# Side-chain substitutions in a minibinder designed against a β-hydroxyacyl-ACP dehydratase

The target was a Bacteriovoracales β-hydroxyacyl-ACP dehydratase, or possibly one domain of it: MQLNKEQVMQILPHREPFLFVDEITSVEAVGEVNELKDLVGAVVKGHYKTREDHPIFAGHFPGNPILPGVVQVEMMAQFTSFQLKLYYKNLEEGEFEVALLSIEGAKFRKPVHPGMKLDIETVCTKMRTGFLQNDCKIYHEGDLVSQCQVLASFKVKEN

The starting design was a 92-residue minibinder: DVVFDYDLSNMSAEEFRELARRIADEVRRSGKPVFTVIVEDGKIRLVPADDDPSVSVRVASGGALLLVRRLDGKIYVELLRNRKVMSATFPD

Backbone model:
């Protein structure tokens, strides 16, 4: 499954300058998806290119723009819900809500600057009704830039 | 463990800088390479860790994310709340 920017915006409520997904390039499960638990091991891949003129760089820091670590965590978290599309195949914007519950093991190995194409990968490690957990990583040109584990809650709107 | 009693939900920029300075002082004083930041019930707990250099953050209910990290000889303290970021940097 691939999602372009317009399709991402149909699923996520986030908008520029706080939307950190340019494209989802794959969403793949380990096997057949018949239950939510079958999403464990499902991988989301995509990318985001940091904007040269993103307002967050203006104050952080003049002469040495660096993407804040909390923004990198938010970026990884925005990638973590797309596994749900493998089970809830007809989900669209407003049909589910995702809320961040906890972040664990956040590591920041290299600074992130404007104009960098970041490759994001999330691997679902826990999935049950109302909760998902992902191991998340950001790469730049094949190098690990940052990582964390994201626990989130979700609620699916019923018909 | 060191505990700070701050309300992240209504924090001004001035209050944030004061909290961040206190956190950086504790990070330097501890001598530990790694810290877990736990935000729970209006309290911020710094827990030194013996693992690989990392920062673990637990998000408080209400969506505030507080992060403390060491990078390139500096200590960064960052708060994300309501799609706004406050940050402070200190020498390590």
């Amino acid at each position: 499954m691939q999602l372009n920017k317009e399709q991402v915006m149909q699923i996520l409520p986030h908008r520029e300058p706080f939307l950190f997904v340019d494209e989802i390039t794959s969403v793949e499960a380990v096997g057949e998806v018949n239950e939510l638990k079958d999403l464990v091991g499902a991988v989301v891949k995509g990318h985001y290119k940091t904007r040269e003129d993103h307002p967050i760089f203006a104050g952080h820091f003049p002469g040495n723009p660096i993407l804040p670590g909390v923004v990198q965590v938010e970026m990884m978290a925005q990638f973590t819900s797309f596994q749900l599309k493998l089970y809830y195949k007809n989900l669209e914007e407003g049909e589910f809500e995702v809320a961040l519950l906890s972040i664990e093991g956040a590591k920041f190995r290299k600074p992130v600057h404007p104009g960098m194409k970041l490759d994001i990968e999330t691997v679902c490690t826990k999935m049950r009704t109302g909760f998902l957990q992902n191991d998340c990583k950001i790469y730049h040109e094949g190098d690990l830039v940052s990582q964390c584990q994201v626990l989130a809650s979700f609620k699916v709107k019923e018909n | 463990d060191v505990v700070f009693d701050y309300d992240l939900s209504n924090m001004s920029a001035e209050e944030f800088r004061e909290l961040a300075r206190r956190i950086a002082d504790e990070v330097r004083r501890s001598g530990k390479p790694v810290f877990t930041v736990i935000v729970e019930d209006g309290k911020i707990r710094l827990v030194p860790a013996d693992d690989d250099p990392s920062v673990s953050v637990r998000v408080a209910s209400g969506g505030a994310l507080l992060l403390v990290r060491r990078l390139d000889g500096k200590i960064y303290v960052e708060l994300l709340r309501n799609r706004k970021v406050m940050s402070a940097t200190f020498p390590d």

The site on the target comprised a strand region from Leu100 to Phe108, a helix bearing Gly69 and Val70, and loops carrying Phe18, His60, Phe61, Pro68 and Pro111. All structures and outcomes were computed, not measured in an assay. Each variant was built from, and compared with, the best binder so far, termed the template.

## 1. p.Val55Thr

Following p.Val55Thr, in strand 4, the binder was predicted to bind more strongly. Valine had formed a backbone hydrogen bond with target Ala106, whereas threonine lay against target Phe108. Elsewhere, binder Val59 reached target Leu101 and binder Arg69 bonded to the Phe108 backbone, so the benefit may have been partly indirect. This variant became the template.

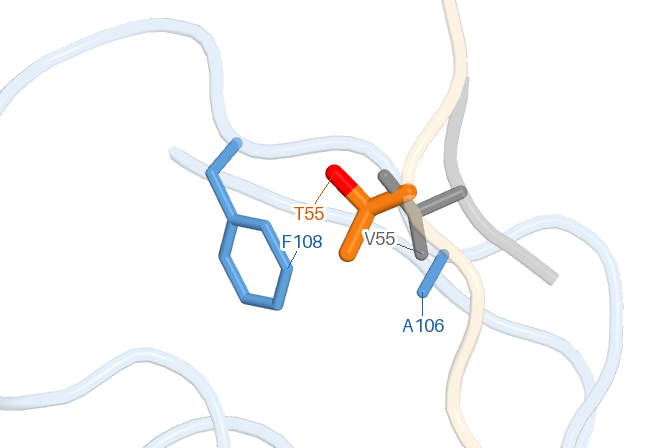
The p.Val55Thr substitution beside target Ala106 and Phe108, with the old side chain gray, the new one orange and target residues blue. In every panel, a dashed line is a polar contact in that particular model; the text counts only contacts that most of the models share.

## 2. p.Arg69Tyr/p.Lys74Arg

Relative to the template, p.Arg69Tyr/p.Lys74Arg gave a better predicted binder. In strand 5, arginine had packed against target Phe108 and bonded to its backbone. Tyrosine kept the packing and instead touched and hydrogen-bonded to target Gly69, a dual role suited to a ring bearing a hydroxyl. Binder position 74 made no consistent contact either way, making tyrosine the likelier contributor, although it was not tested alone. Both substitutions were retained.

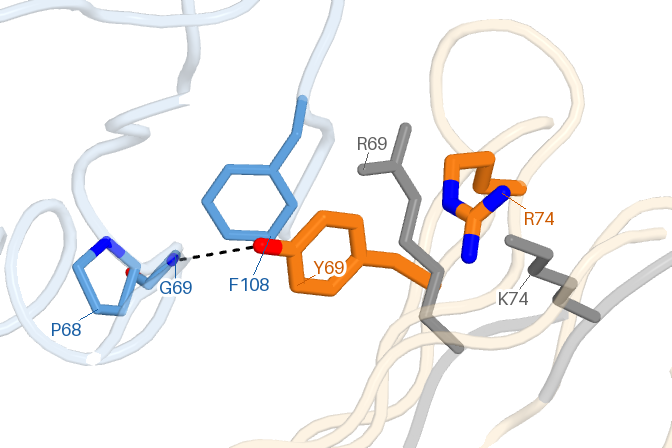
The p.Arg69Tyr/p.Lys74Arg substitutions with target Pro68, Gly69 and Phe108.

## 3. p.Glu78Leu/p.Leu80Ile/p.Ala88Tyr

The binder was modified through p.Glu78Leu/p.Leu80Ile/p.Ala88Tyr, and its predicted affinity fell sharply. No reliable complex emerged. In strand 6, binder Glu78 had hydrogen-bonded to the backbone of target Gly69 and Val70, which a leucine side chain cannot do. Binder Leu80 had contacted target Phe18 and Val70, and Ala88 had grazed target Phe61, so changes there may also have mattered.

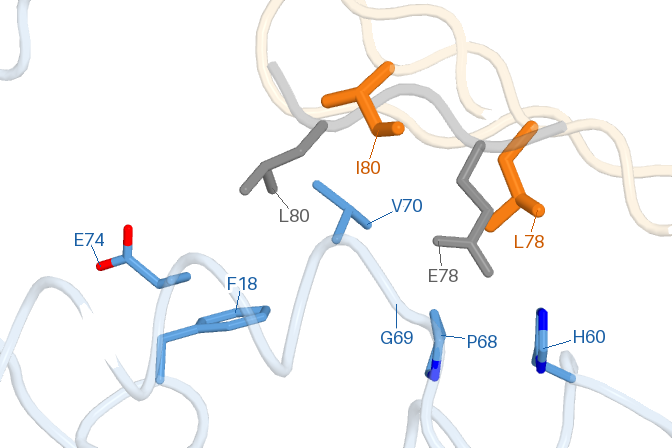
The p.Glu78Leu/p.Leu80Ile substitutions with target Phe18, Gly69 and Val70.

## 4. p.Tyr69Ala/p.Glu78Met

After p.Tyr69Ala/p.Glu78Met, modelled binding was much weaker, and the binder could not be placed with confidence. Alanine lacked the ring that had met target Phe108, and neither new side chain could reproduce the hydrogen bonds to target Gly69. Either loss could have been responsible.

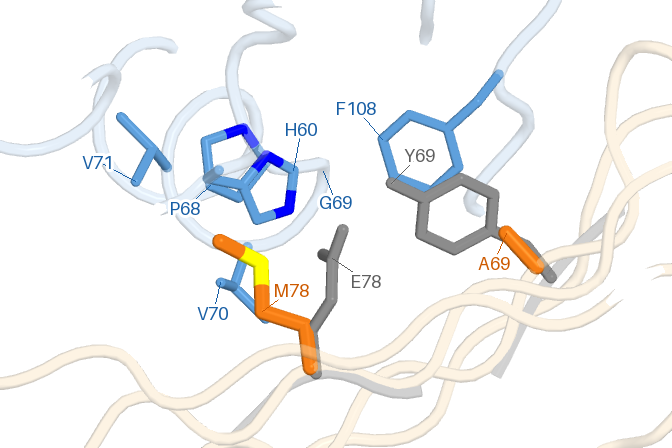
The p.Tyr69Ala/p.Glu78Met variant laid onto the template's pose, with target Gly69, Val70 and Phe108.

## 5. p.Asp72Glu/p.Arg83Gly/p.Ser87Arg

Compared with the template, p.Asp72Glu/p.Arg83Gly/p.Ser87Arg produced a better predicted binder. In strand 7, serine had engaged only target His60. Arginine gave up that hydrogen bond but stretched across target His60, Phe61 and Pro68 and bonded to the Ile66 backbone. In the binder's loops, the longer Glu72 made fuller contact with target Pro111, while Gly83 largely surrendered contact with target Phe18. Greater reach plausibly outweighed that loss, and all three substitutions were carried forward.

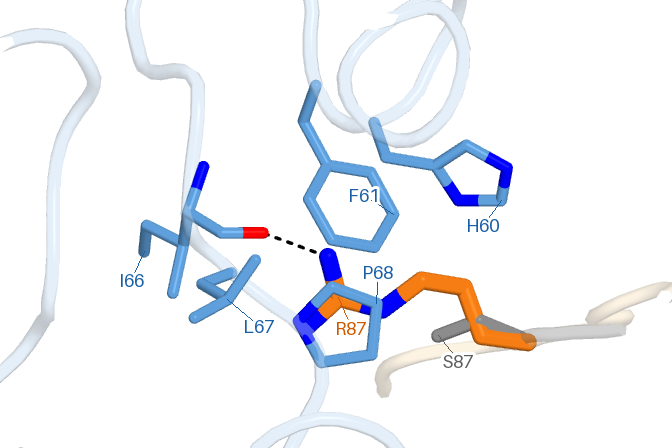
The p.Ser87Arg substitution with target His60, Phe61, Ile66 and Pro68.

## 6. p.Arg58Asn/p.Leu65Tyr/p.Leu67Gln

With p.Arg58Asn/p.Leu65Tyr/p.Leu67Gln, computed affinity dropped steeply. The two strand 5 leucines had together covered target Gly69, Val70, Val73 and Phe108. Tyrosine left Val70 and reached target Glu74 and Leu100, while glutamine set a polar amide against hydrophobic side chains. Binder position 58 remained marginal. Backbone hydrogen bonds to target Ile103 and Ala106 also disappeared, suggesting that a poorer fit disturbed the pairing of binder and target strands.

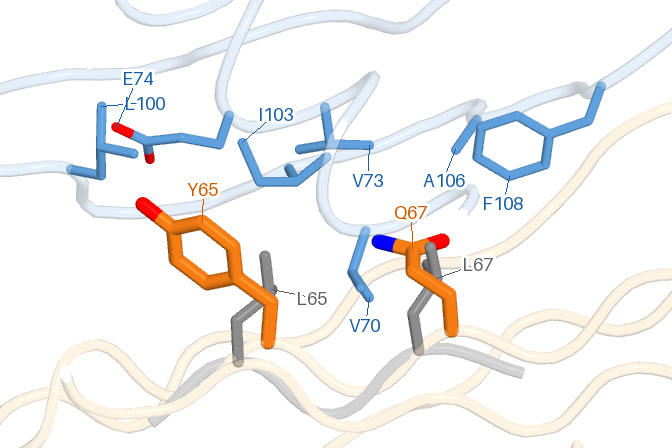
The p.Leu65Tyr/p.Leu67Gln substitutions with target Val70, Val73, Glu74, Leu100 and Phe108.

## 7. p.Glu78Lys/p.Val85Arg/p.Arg87Tyr

Following p.Glu78Lys/p.Val85Arg/p.Arg87Tyr, the binder was expected to bind far more weakly, and its position was uncertain. Lysine reversed the charge facing target Gly69 and Val70. Arginine replaced a small valine that had fitted against target Ile56, Pro68 and Val70, and tyrosine replaced the side chain bonded to target Ile66. These effects could not be separated.

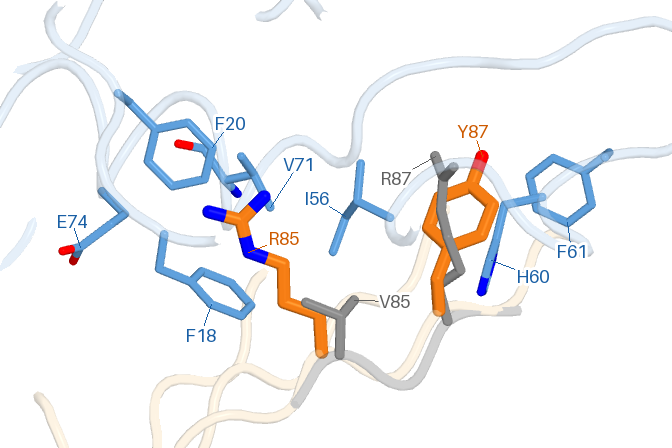
The p.Val85Arg/p.Arg87Tyr substitutions, with the variant laid onto the template's pose, near target Ile56, His60 and Phe61.

## 8. p.Tyr69Glu

Relative to the template, p.Tyr69Glu made a much poorer predicted binder. Glutamate only brushed target Gly69 and Phe108, losing both the packing and the hydrogen bond of tyrosine. A shorter, charged side chain probably suited this surface badly, and a new salt bridge from binder Arg58 to target Glu104 did not compensate.

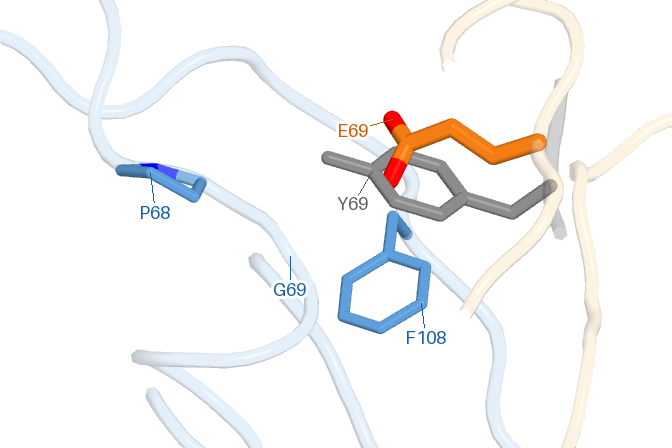
The p.Tyr69Glu substitution with target Pro68, Gly69 and Phe108.

## 9. p.Arg87Pro

The binder was altered through p.Arg87Pro, and its modelled affinity fell. Proline still met target His60 but lost arginine's contacts with Phe61, Ile66 and Pro68, and binder Tyr76 also left Phe61. Reduced coverage of this target loop was a likely cause, although proline also tends to disrupt strands.

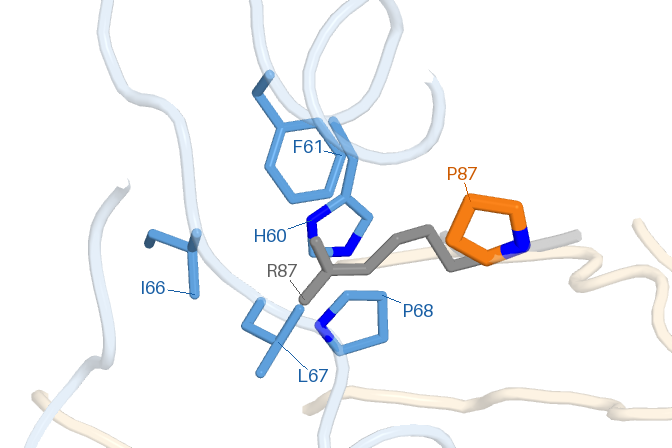
The p.Arg87Pro substitution with target His60, Phe61, Ile66 and Pro68.

## 10. p.Glu72Lys

After p.Glu72Lys, predicted binding was weaker. Both versions of this loop residue rested on target Pro111, so its own contacts did not explain the result. Repulsion from target Arg109 and Lys110 was one possibility, and the lost contact between binder Tyr76 and target Phe61 another.

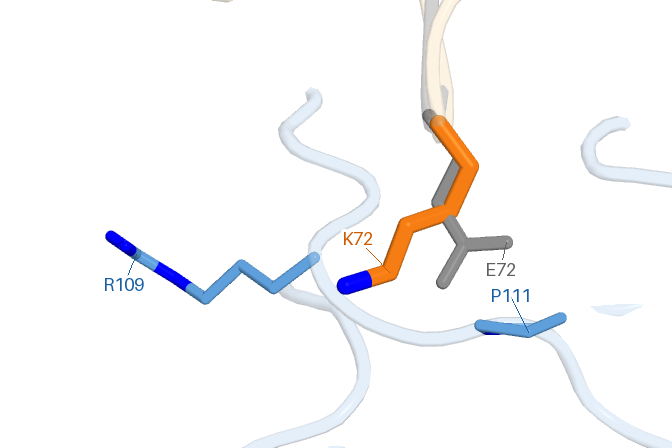
The p.Glu72Lys substitution with target Arg109 and Pro111.

## 11. p.Pro53Trp/p.Ser54Glu/p.Ser56Tyr

Against the template, p.Pro53Trp/p.Ser54Glu/p.Ser56Tyr yielded a poorer predicted binder. Tryptophan, like proline, scarcely reached target Lys107. Glutamate lost serine's packing with target Gly105 and Lys107, while tyrosine kept a hydrogen bond to target Glu104 but lost one to Gly105. Backbone pairing with target Leu101 and Gly105 also lapsed, suggesting that the larger residues unsettled binder strand 4.

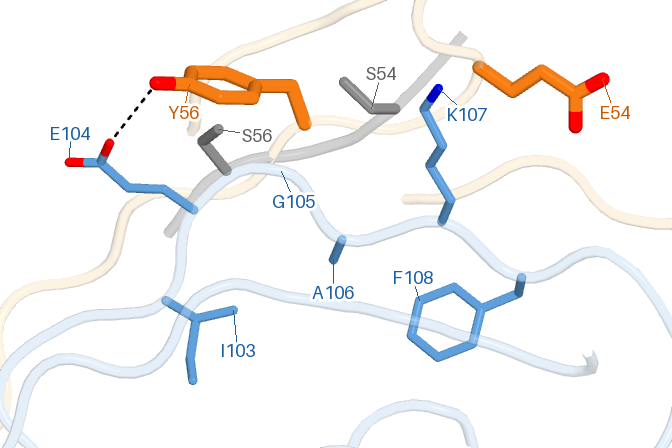
The p.Ser54Glu/p.Ser56Tyr substitutions with target Glu104, Gly105 and Lys107.

## 12. p.Val59Ile/p.Tyr76Ala/p.Glu78Gln

With p.Val59Ile/p.Tyr76Ala/p.Glu78Gln, expected affinity fell greatly, and no dependable pose was obtained. Isoleucine enlarged a residue that had contacted target Leu101, and alanine removed the ring that had met target Phe61. Glutamine preserved glutamate's length but not its charge, which may have mattered at target Gly69 and Val70, although that change was not isolated.

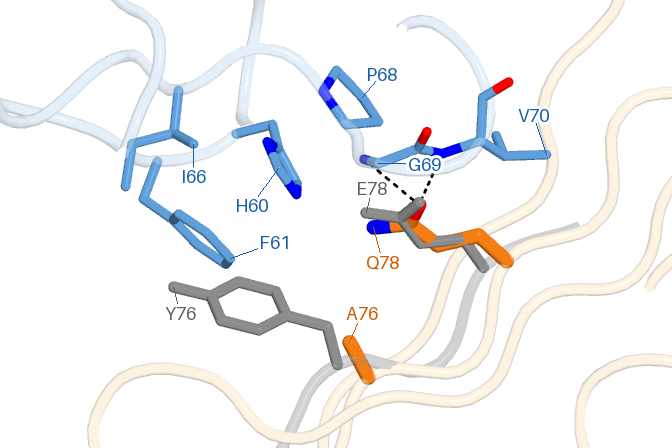
The p.Tyr76Ala/p.Glu78Gln substitutions with target Phe61, Gly69 and Val70.

## 13. p.Glu78Thr

Following p.Glu78Thr, the binder was predicted to bind much more weakly. This substitution alone left the complex without a reliable arrangement. Glutamate had lain against target Pro68 and Val70 and bonded to the backbone of Gly69 and Val70. Exposed NH groups at the start of a helix favor a carboxylate, and threonine presumably lacked both the reach and the charge.

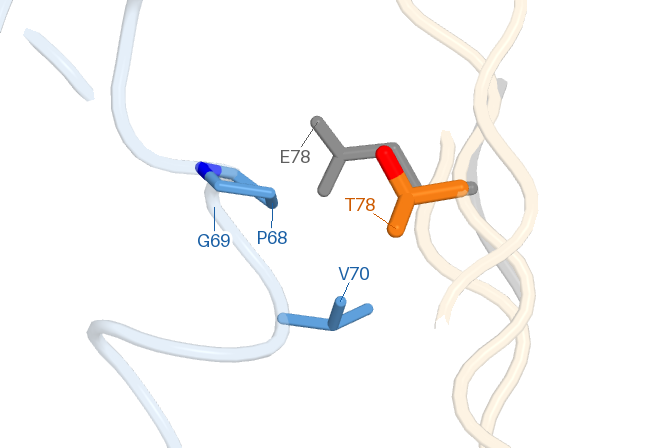
The p.Glu78Thr variant laid onto the template's pose, with target Pro68, Gly69 and Val70.

## 14. p.Tyr69Leu/p.Arg70Ile/p.Glu78Leu

Relative to the template, p.Tyr69Leu/p.Arg70Ile/p.Glu78Leu gave a far poorer predicted binder, with no trustworthy placement. Binder Arg70 had only grazed target Phe108, whereas both leucines replaced side chains hydrogen-bonded to target Gly69. Hydrophobic bulk apparently could not stand in for those bonds.

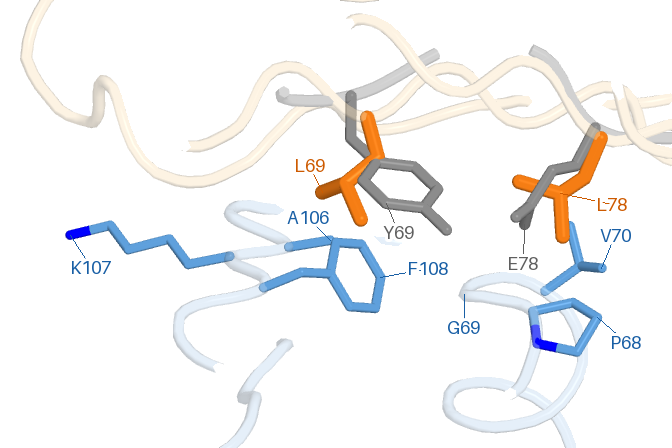
The p.Tyr69Leu/p.Glu78Leu substitutions, with the variant laid onto the template's pose, near target Gly69, Val70 and Phe108.

## 15. p.Pro53Gly

The binder was modified through p.Pro53Gly, and its computed affinity held roughly steady. Neither loop residue made more than glancing contact with target Lys107, consistent with a peripheral position. A new hydrogen bond between binder Asp52 and that lysine brought no evident benefit, and the template was kept.

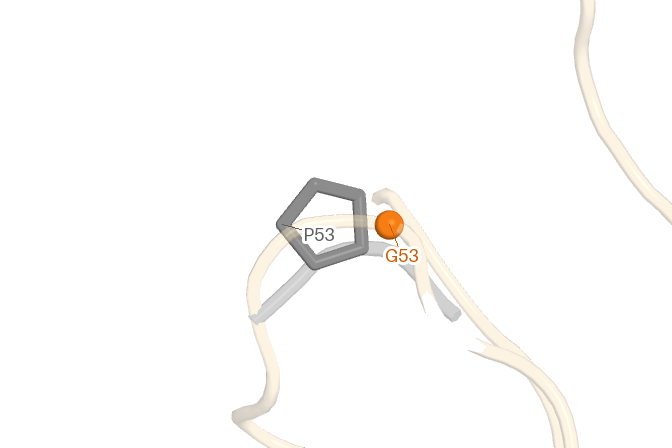
The p.Pro53Gly substitution, with no target residue near enough to be drawn.

## 16. p.Gly83Tyr

After p.Gly83Tyr, predicted binding was about as strong as before. Tyrosine settled against target Phe18, which the loop glycine had hardly reached, and binder Leu80 did likewise. Binder Ser54 and Thr55 meanwhile lost contacts with target Gly105. These changes either cancelled or mattered little, and the substitution was not retained.

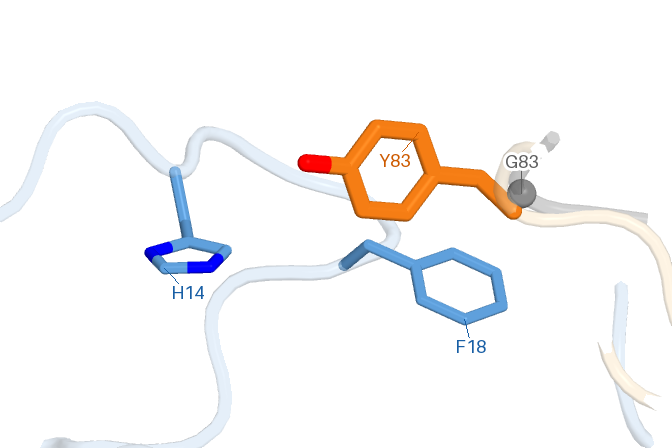
The p.Gly83Tyr substitution with target His14 and Phe18.

## The final design and the target's preferences

The best design was variant 5, which carried p.Val55Thr/p.Arg69Tyr/p.Asp72Glu/p.Lys74Arg/p.Arg83Gly/p.Ser87Arg. Its interface was modelled with confidence, and it was predicted to bind far better than the starting design.

Its sequence was: DVVFDYDLSNMSAEEFRELARRIADEVRRSGKPVFTVIVEDGKIRLVPADDDPSTSVRVASGGALLLVYRLEGRIYVELLRNGKVMRATFPD

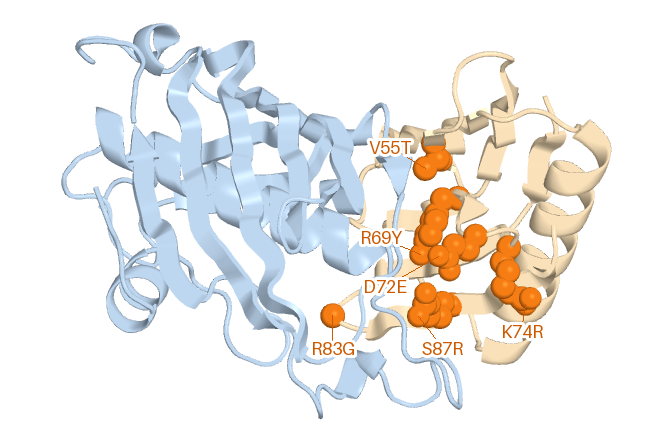
The final complex, with the target pale blue, the binder pale orange and side chains differing from the start as orange spheres.

The predictions favored a binder that satisfied the backbone at the start of the target helix, using a carboxylate at binder position 78 and an aromatic, hydrogen-bonding tyrosine at 69. Every variant lacking Glu78 fared far worse, and single substitutions supported the importance of both positions. Around them, the aliphatic binder residues Leu65, Leu67, Leu80 and Val85 enclosed target Val70, while Tyr76 and the long Arg87 covered target Phe61. Binder strand 4 paired with the target strand through Thr55, Val57 and Val59, with small serines at 54 and 56. Glutamate was preferred to lysine at binder position 72.

The predictions disfavored replacing binder Glu78, or placing glutamate at 69 or proline at 87. Combined substitutions argued more tentatively against bulky or polar residues at 65, 67 and 85, and against enlarging the strand 4 serines. Extra contact with target Phe18 brought no consistent predicted gain.